Biochemist: What surface does this nanobody cover on its target, the RRM domain of zebrafish tRNA selenocysteine 1-associated protein 1-like?

The target sequence is: TSLWMGDLDPYMDENFIKQAFSTMGETAFGVKIITHRVTGGSAGYCFVEMADEASVDRCVQRLNGKLVPGSNPPRKFKLNYATY

The starting nanobody is: EVQLVESGGGVVQPGGSLRLSCAASGFTYSSYEMYWYRQAAGIERELIAYISSYGSADYVDSVKGRFTISRDNSENTMYLQMNSLRAEDTGLYYCARLDLSYYGRISPDSIYLHWGQGTLVTVSS

Folding the sequences together gives this model.
Amino acid sequence: TSLWMGDLDPYMDENFIKQAFSTMGETAFGVKIITHRVTGGSAGYCFVEMADEASVDRCVQRLNGKLVPGSNPPRKFKLNYATY
Amino acid sequence: EVQLVESGGGVVQPGGSLRLSCAASGFTYSSYEMYWYRQAAGIERELIAYISSYGSADYVDSVKGRFTISRDNSENTMYLQMNSLRAEDTGLYYCARLDLSYYGRISPDSIYLHWGQGTLVTVSS
Repeated sequence: TSLWMGDLDPYMDENFIKQAFSTMGETAFGVKIITHRVTGGSAGYCFVEMADEASVDRCVQRLNGKLVPGSNPPRKFKLNYATY
Repeated sequence: EVQLVESGGGVVQPGGSLRLSCAASGFTYSSYEMYWYRQAAGIERELIAYISSYGSADYVDSVKGRFTISRDNSENTMYLQMNSLRAEDTGLYYCARLDLSYYGRISPDSIYLHWGQGTLVTVSS
């Protein structure tokens, strides 16, 4: 069950994103950051694997617009539902 | 209605510079990450640059150090400064925005984009 997360900064890798969700009380089991297929830059979004639909709903409803822990400069979560 | 209008394309010699503009309307521009793509004849459009709503940028390797993406949220405009242009940079250049209003869930294999009409860049001697 997947969650879309957009508006990423380049430093926001899998470990950063997992830790950010953990700090907000949610467990991300996997993060797939979408990049150009050649060794190019990020497309600025990722898909986050969550435990179940309830977890996805909770994140979309509660985390959108809140501070991404560890972000500097301060960034807000931009989340939506996803099919992975 | 979402509109994206590119301008600034033209003919330039190798080593030259151009600055492309993308005028945006019909949405809250400052809330959206934006993209530049390009398309050479006979090839699929390729992503070349990304800019977050906050102004953080990233690039594909082939343009790093030569191209700079930027945005002016007060003017609803995105820019692509292209320096040290090469013949392989010739093509149609498009600005794009993700279509997050698509009904249903976003999928990694079905990302939808709003496109401009493109502006032609020709690098030739």

Structural biologist: It covers a sheet bearing exposed aromatic side chains, along with the neighboring loops. All structures and binding outcomes here are computed, not measured. Numbering is sequential along each chain, with no antibody scheme.

Biochemist: What does the swap E33→Q in CDR1 do?

Structural biologist: It is predicted to stabilize the complex greatly, and becomes the running best. Glutamate forms a salt bridge with target K78, but hydrogen-bonds to the backbone of target D7 close to that residue's negative charge. Glutamine gives up the bridge, keeps the bond and adds others to the target's A43 and G44 backbones. Removing repulsion and supplying a donor probably both help. The binder's framework also gains contacts with target T39 and G41.

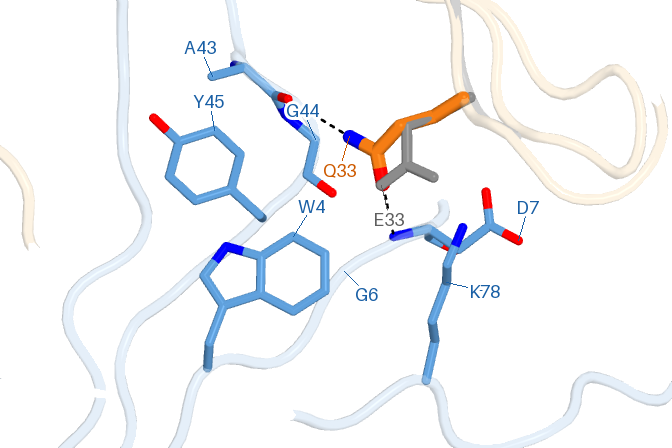
E33→Q near target D7, A43, G44 and K78, with the old side chain gray, the new one orange and target residues blue. Throughout, dashed lines are the polar contacts of just the one model drawn; the text counts only contacts that most of the models share.

Biochemist: And Y103→G in CDR3?

Structural biologist: That is computed to be favorable and is carried forward. Neither residue touches the target steadily, though binder R105 gains a hydrogen bond to the target's A82 backbone. Glycine's flexibility may let the loop settle differently.

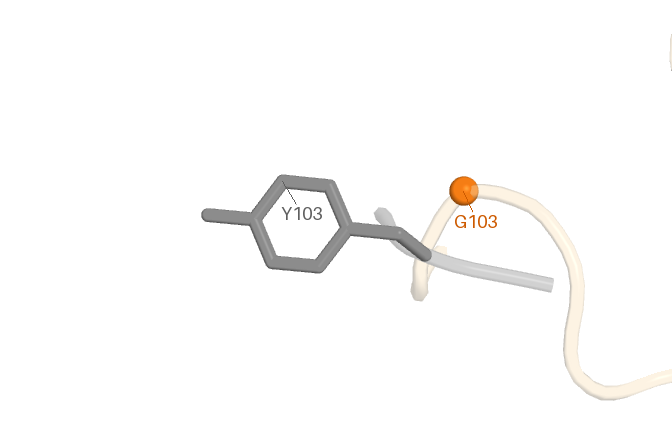
Y103→G, with no target residue close enough to draw.

Biochemist: What about R105→K in the same loop?

Structural biologist: This variant is expected to be a weaker binder. Lysine rests against target Y81 and A82, but lacks arginine's salt bridge to E53 and bond to the A82 backbone. Positive charge alone seems insufficient without arginine's reach and branched donors.

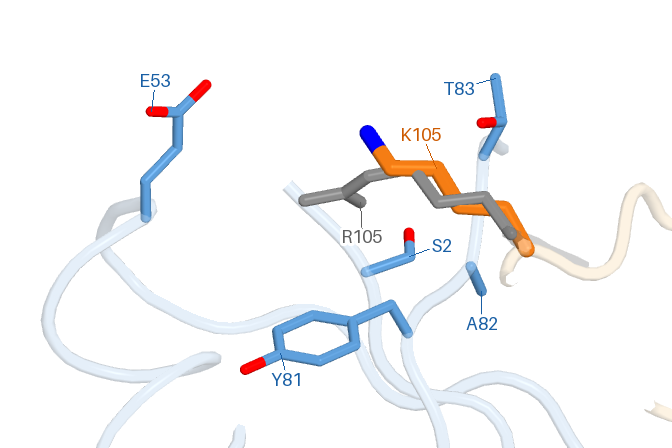
R105→K beside target E53, Y81 and A82.

Biochemist: How do Y50→W and D58→T in CDR2 fare with S107→M in CDR3?

Structural biologist: They are predicted to destabilize the complex severely. Tryptophan bonds to the target backbone at S42 instead of L8, threonine only grazes target P10, and methionine loses serine's contact with target T83. The framework also releases target T39 and G41. No single swap can be blamed.

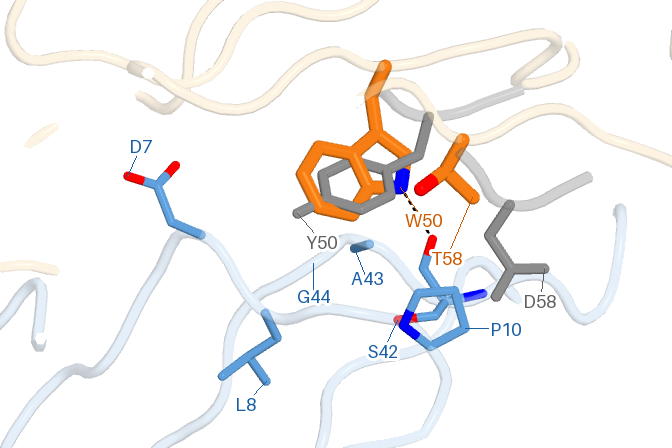
Y50→W and D58→T near target L8, P10 and S42.

Biochemist: What happens with L98→T in CDR3?

Structural biologist: It is computed to be highly unfavorable. Leucine lies against target Y45, whereas threonine finds no steady partner, and the framework contacts with target T39 and G41 disappear. The shorter, more polar side chain probably cannot cover this aromatic patch.

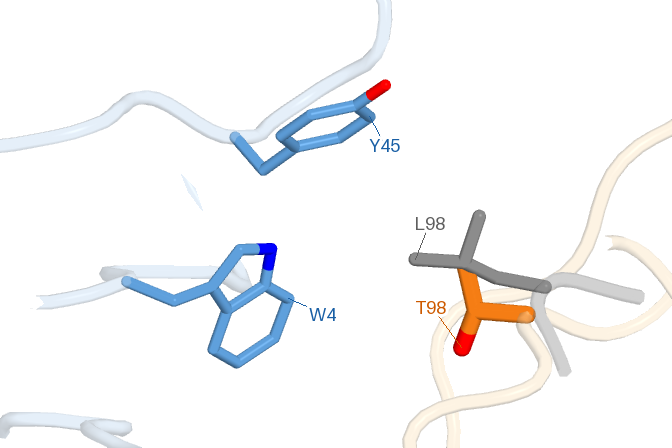
L98→T beside target W4 and Y45.

Biochemist: And S56→G in CDR2?

Structural biologist: A weaker binder is expected. Serine hydrogen-bonds to target D9 and R75, which glycine hardly reaches, so the missing hydroxyl is the likely cause. Binder R105 also loses its bond to target A82.

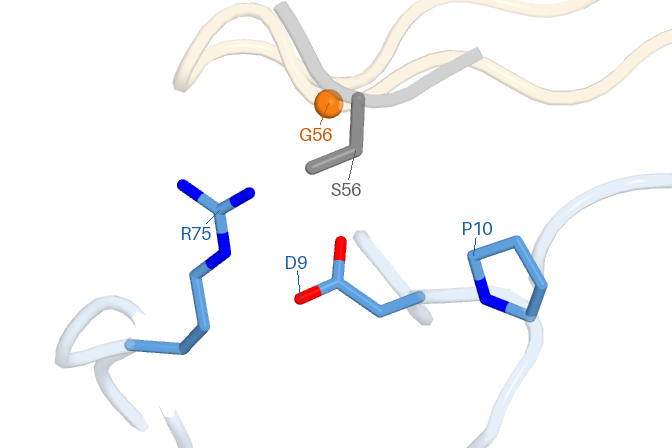
S56→G beside target D9, P10 and R75.

Biochemist: What about S56→M, with I111→V in CDR3?

Structural biologist: The pair is predicted to destabilize the complex greatly. Methionine touches target D9 without serine's hydrogen bonds, while the smaller valine keeps target Y45 but loses F47. The salt bridge to target E53 goes too, so both polar and nonpolar losses may contribute.

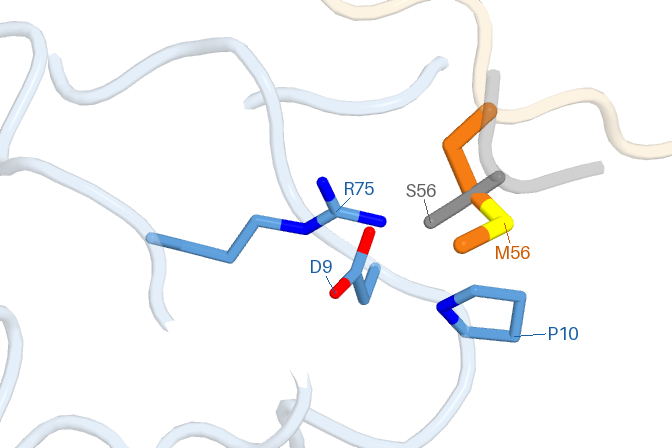
S56→M near target D9, P10 and R75.

Biochemist: How does Q33→W in CDR1 fare?

Structural biologist: It is expected to be a far weaker binder. No reliable binding pose emerges, so its contacts are unknown. The bulky ring plausibly cannot fit where glutamine bonds to the target backbone.

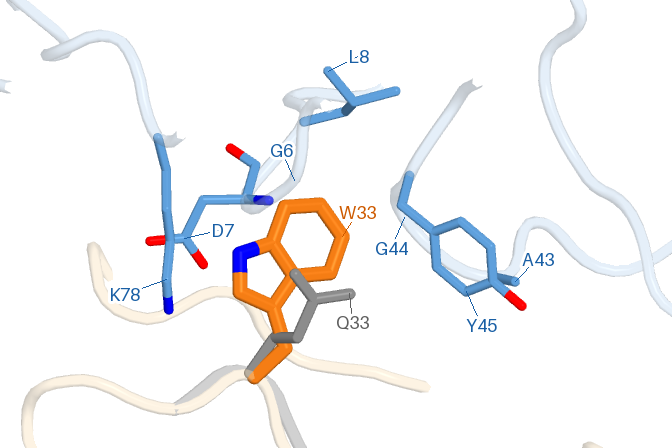
Q33→W laid onto the earlier design's pose, near target D7, A43 and G44.

Biochemist: Suppose Q33→E comes with L100→F and G103→D in CDR3?

Structural biologist: That combination is computed to be very unfavorable. Glutamate regains target K78, but again sits near D7's charge and loses the A43 and G44 bonds. Phenylalanine contacts target W4 as leucine does, and position 103 still has no steady partner. Given the isolated comparison at 33, glutamate is the main suspect.

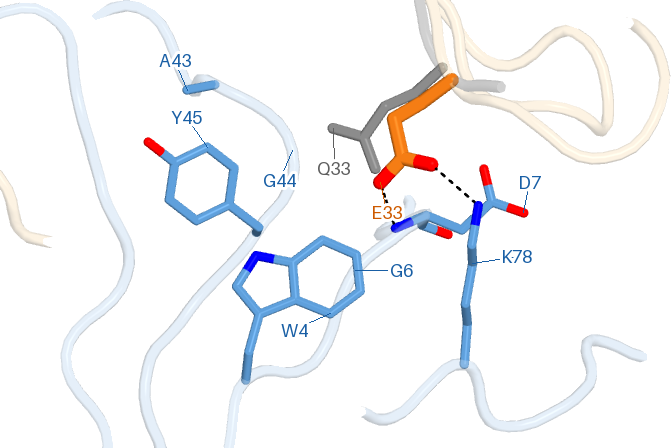
Q33→E among target D7, A43, G44 and K78.

Biochemist: What does R105→W do in CDR3?

Structural biologist: It is predicted to destabilize the complex. Tryptophan abandons arginine's partners, target E53, Y81 and A82, and only brushes I34 and Y45. Binder I106 also loses target W4, N80 and its backbone bond with Y81, suggesting that arginine helps position this stretch.

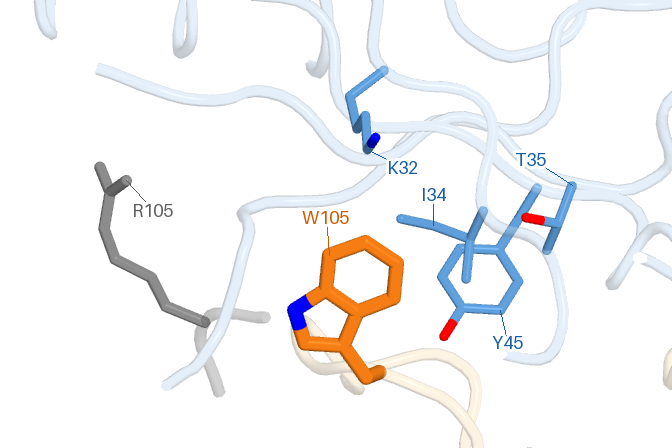
R105→W near target I34 and Y45, with the old binder laid onto the new pose.

Biochemist: And Y50→R with Y54→L, both in CDR2?

Structural biologist: A much weaker binder is expected. Arginine keeps the bond to the target's L8 backbone but loses contact with A43. Leucine retains target R75 but loses D7 and the bond to K76's backbone. The tyrosines may suit these loops by combining a broad ring with a hydroxyl, though their effects aren't separated.

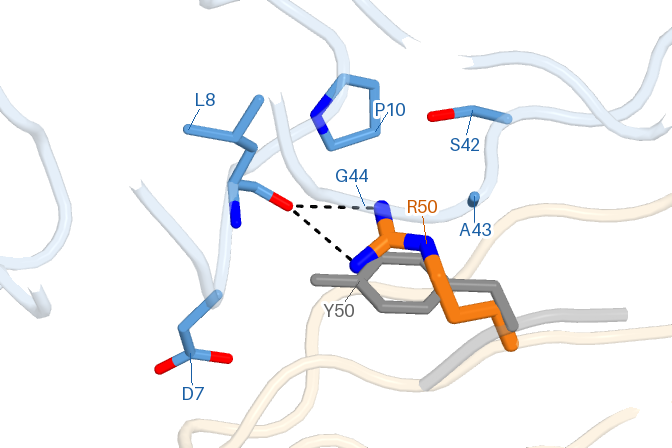
Y50→R near target L8, A43 and G44.

Biochemist: What about Y29→F in CDR1 with L100→T in CDR3?

Structural biologist: This pair is predicted to stabilize the complex and becomes the running best. Position 29 has no steady target contact either way, and threonine touches target W4 as leucine does. Binder R105 gains packing against target A82, but the contacts don't clearly explain the gain.

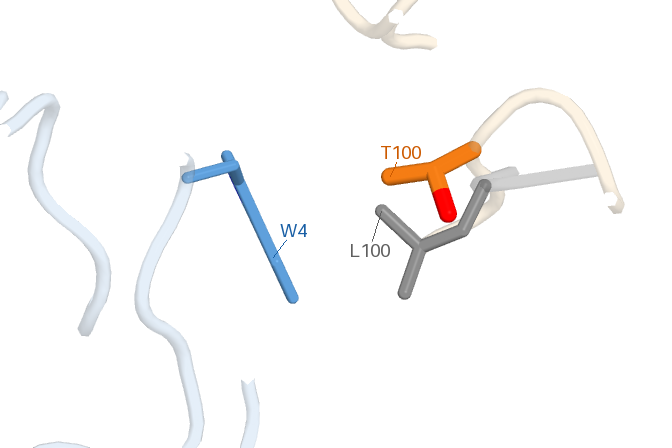
L100→T beside target W4.

Biochemist: How about S31→D in CDR1 with T100→F?

Structural biologist: That is computed to be unfavorable. Position 31 keeps its backbone bond to target K78, and 100 stays against target W4. The losses lie elsewhere: binder R105 gives up its bridge to target E53 and packing on A82, and binder I106 leaves target N80. Either swap could be responsible.

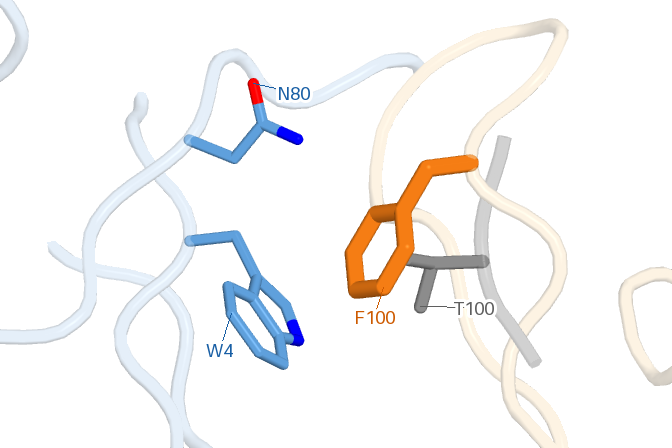
T100→F near target W4 and N80.

Biochemist: What follows from Q33→R, S52→Y and I106→S, one in each CDR?

Structural biologist: They are predicted to destabilize the complex severely, with no trustworthy pose. Larger residues at 33 and 52 might crowd target D7, which both original residues contact. Serine also lacks the hydrophobic bulk that isoleucine sets against target W4 and F47.

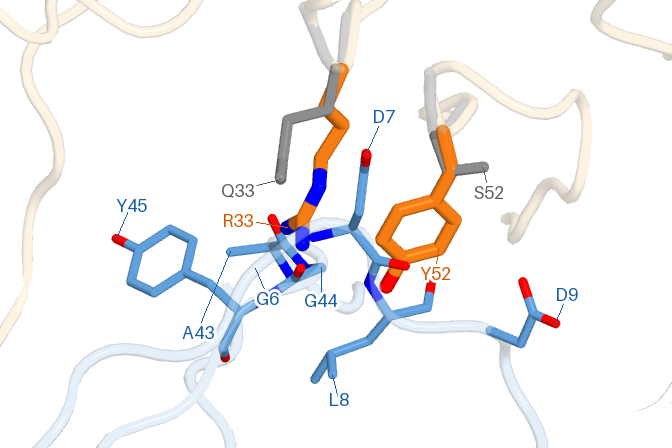
Q33→R and S52→Y laid onto the earlier design's pose, near target D7, A43 and G44.

Biochemist: And Q33→E with Y54→W and A57→L in CDR2?

Structural biologist: This variant is expected to be a far weaker binder. Glutamate restores the bridge to target K78, but also the likely repulsion with D7. Tryptophan keeps target R75 without tyrosine's bond to the K76 backbone, and leucine, like alanine, merely skims target P10.

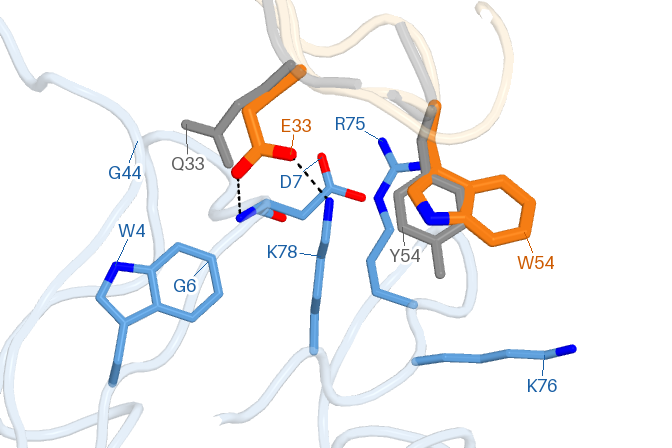
Q33→E and Y54→W near target D7, R75, K76 and K78.

Biochemist: What about S52→F and Y54→N in CDR2, plus P108→K in CDR3?

Structural biologist: Together they are computed to be strongly unfavorable, and the binder cannot be placed with confidence. They replace residues that meet target D7, R75, F47 and Y84. Crowding at 52, a missing ring at 54 or lost proline packing could each matter.

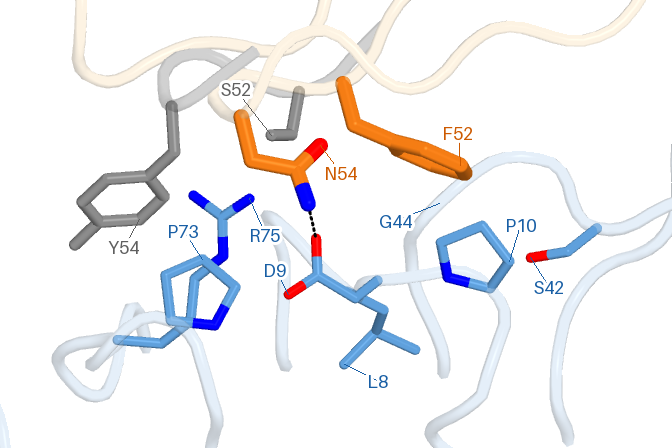
S52→F and Y54→N with target L8, D9 and R75.

Biochemist: How do D58→Q in CDR2 and S107→I in CDR3 fare?

Structural biologist: They are predicted to destabilize the complex greatly. Glutamine keeps target P10 and adds a bond to the L8 backbone, while isoleucine has only glancing contact with target F47 and T83. Other contacts appear, but framework Y37 loses target H36, and framework L47 loses T39 and G41. Those losses may outweigh the additions.

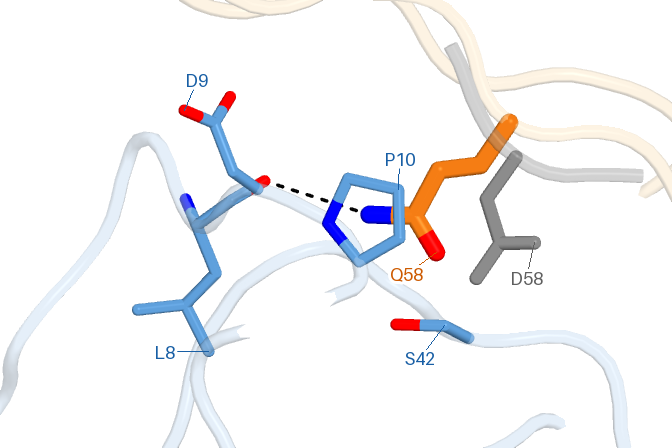
D58→Q beside target L8, P10 and S42.

Biochemist: And D99→N, T100→F and S110→T, all in CDR3?

Structural biologist: This variant is expected to be a stronger binder and becomes the running best. Positions 99 and 110 have no steady target contact before or after, and phenylalanine replaces threonine against target W4. Aromatic packing might help, but the same swap appears in the unfavorable pair with S31→D, so the cause is unresolved.

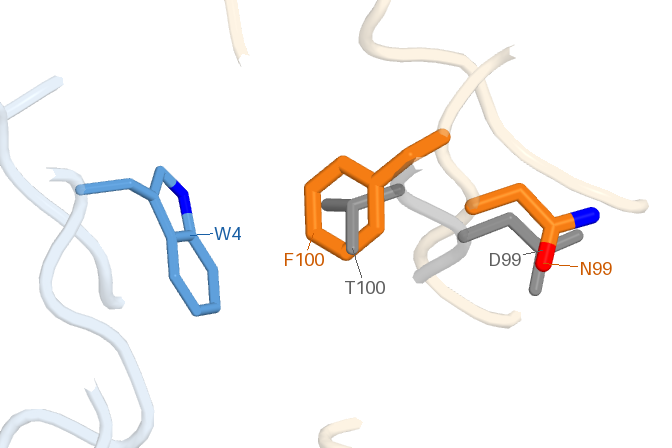
T100→F and D99→N with target W4.

Biochemist: What about D58→Q with I106→L and P108→N in CDR3?

Structural biologist: That is computed to be highly unfavorable. Glutamine stays on target P10. Leucine keeps target W4 and gains A82, but loses F47, N80 and the backbone bond with Y81. Asparagine retains target Y84 but also leaves F47. Uncovering that ring may be costly, as may framework L47 again releasing target T39 and G41.

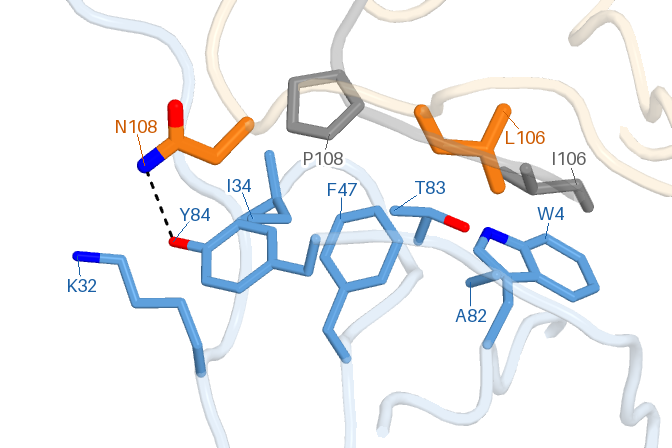
I106→L and P108→N near target W4, F47 and Y84.

Biochemist: Which design comes out best overall?

Structural biologist: The one carrying Y29→F, E33→Q, D99→N, L100→F, Y103→G and S110→T relative to the start. It is expected to be a far stronger binder than the starting nanobody, and its interface is predicted with confidence.

Its sequence is: EVQLVESGGGVVQPGGSLRLSCAASGFTFSSYQMYWYRQAAGIERELIAYISSYGSADYVDSVKGRFTISRDNSENTMYLQMNSLRAEDTGLYYCARLNFSYGGRISPDTIYLHWGQGTLVTVSS

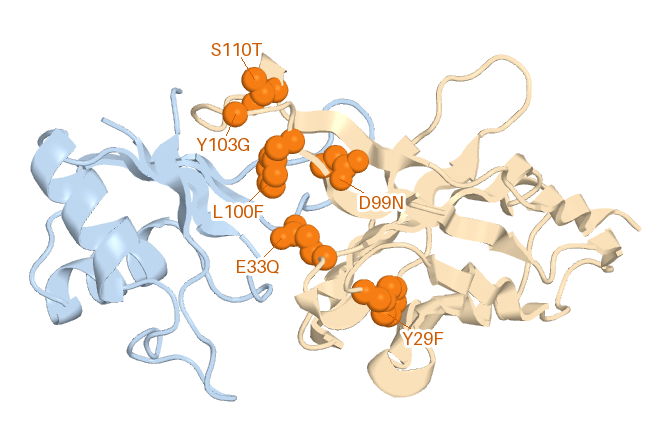
The whole final complex, with the target pale blue, the binder pale orange and side chains that differ from the start as orange spheres.

Biochemist: So what does this target want from a binder?

Structural biologist: Along the target's loops, the predictions favor neutral hydrogen-bonding side chains: glutamine at binder position 33, serine at 56 and, on evidence from combined swaps, tyrosines at 50 and 54. Over target W4, Y45 and F47, they favor hydrophobic cover from binder L98 and probably I106, P108 and I111, while position 100 accepts varied side chains. They also favor arginine at 105, reaching target E53, and glycine over tyrosine at 103.

They argue against negative charge or great bulk at 33, a short polar residue at 98, and removing the hydroxyl at 56 or the arginine at 105. Many disfavored variants also pull binder L47 away from target T39 and G41, so that framework contact looks worth preserving.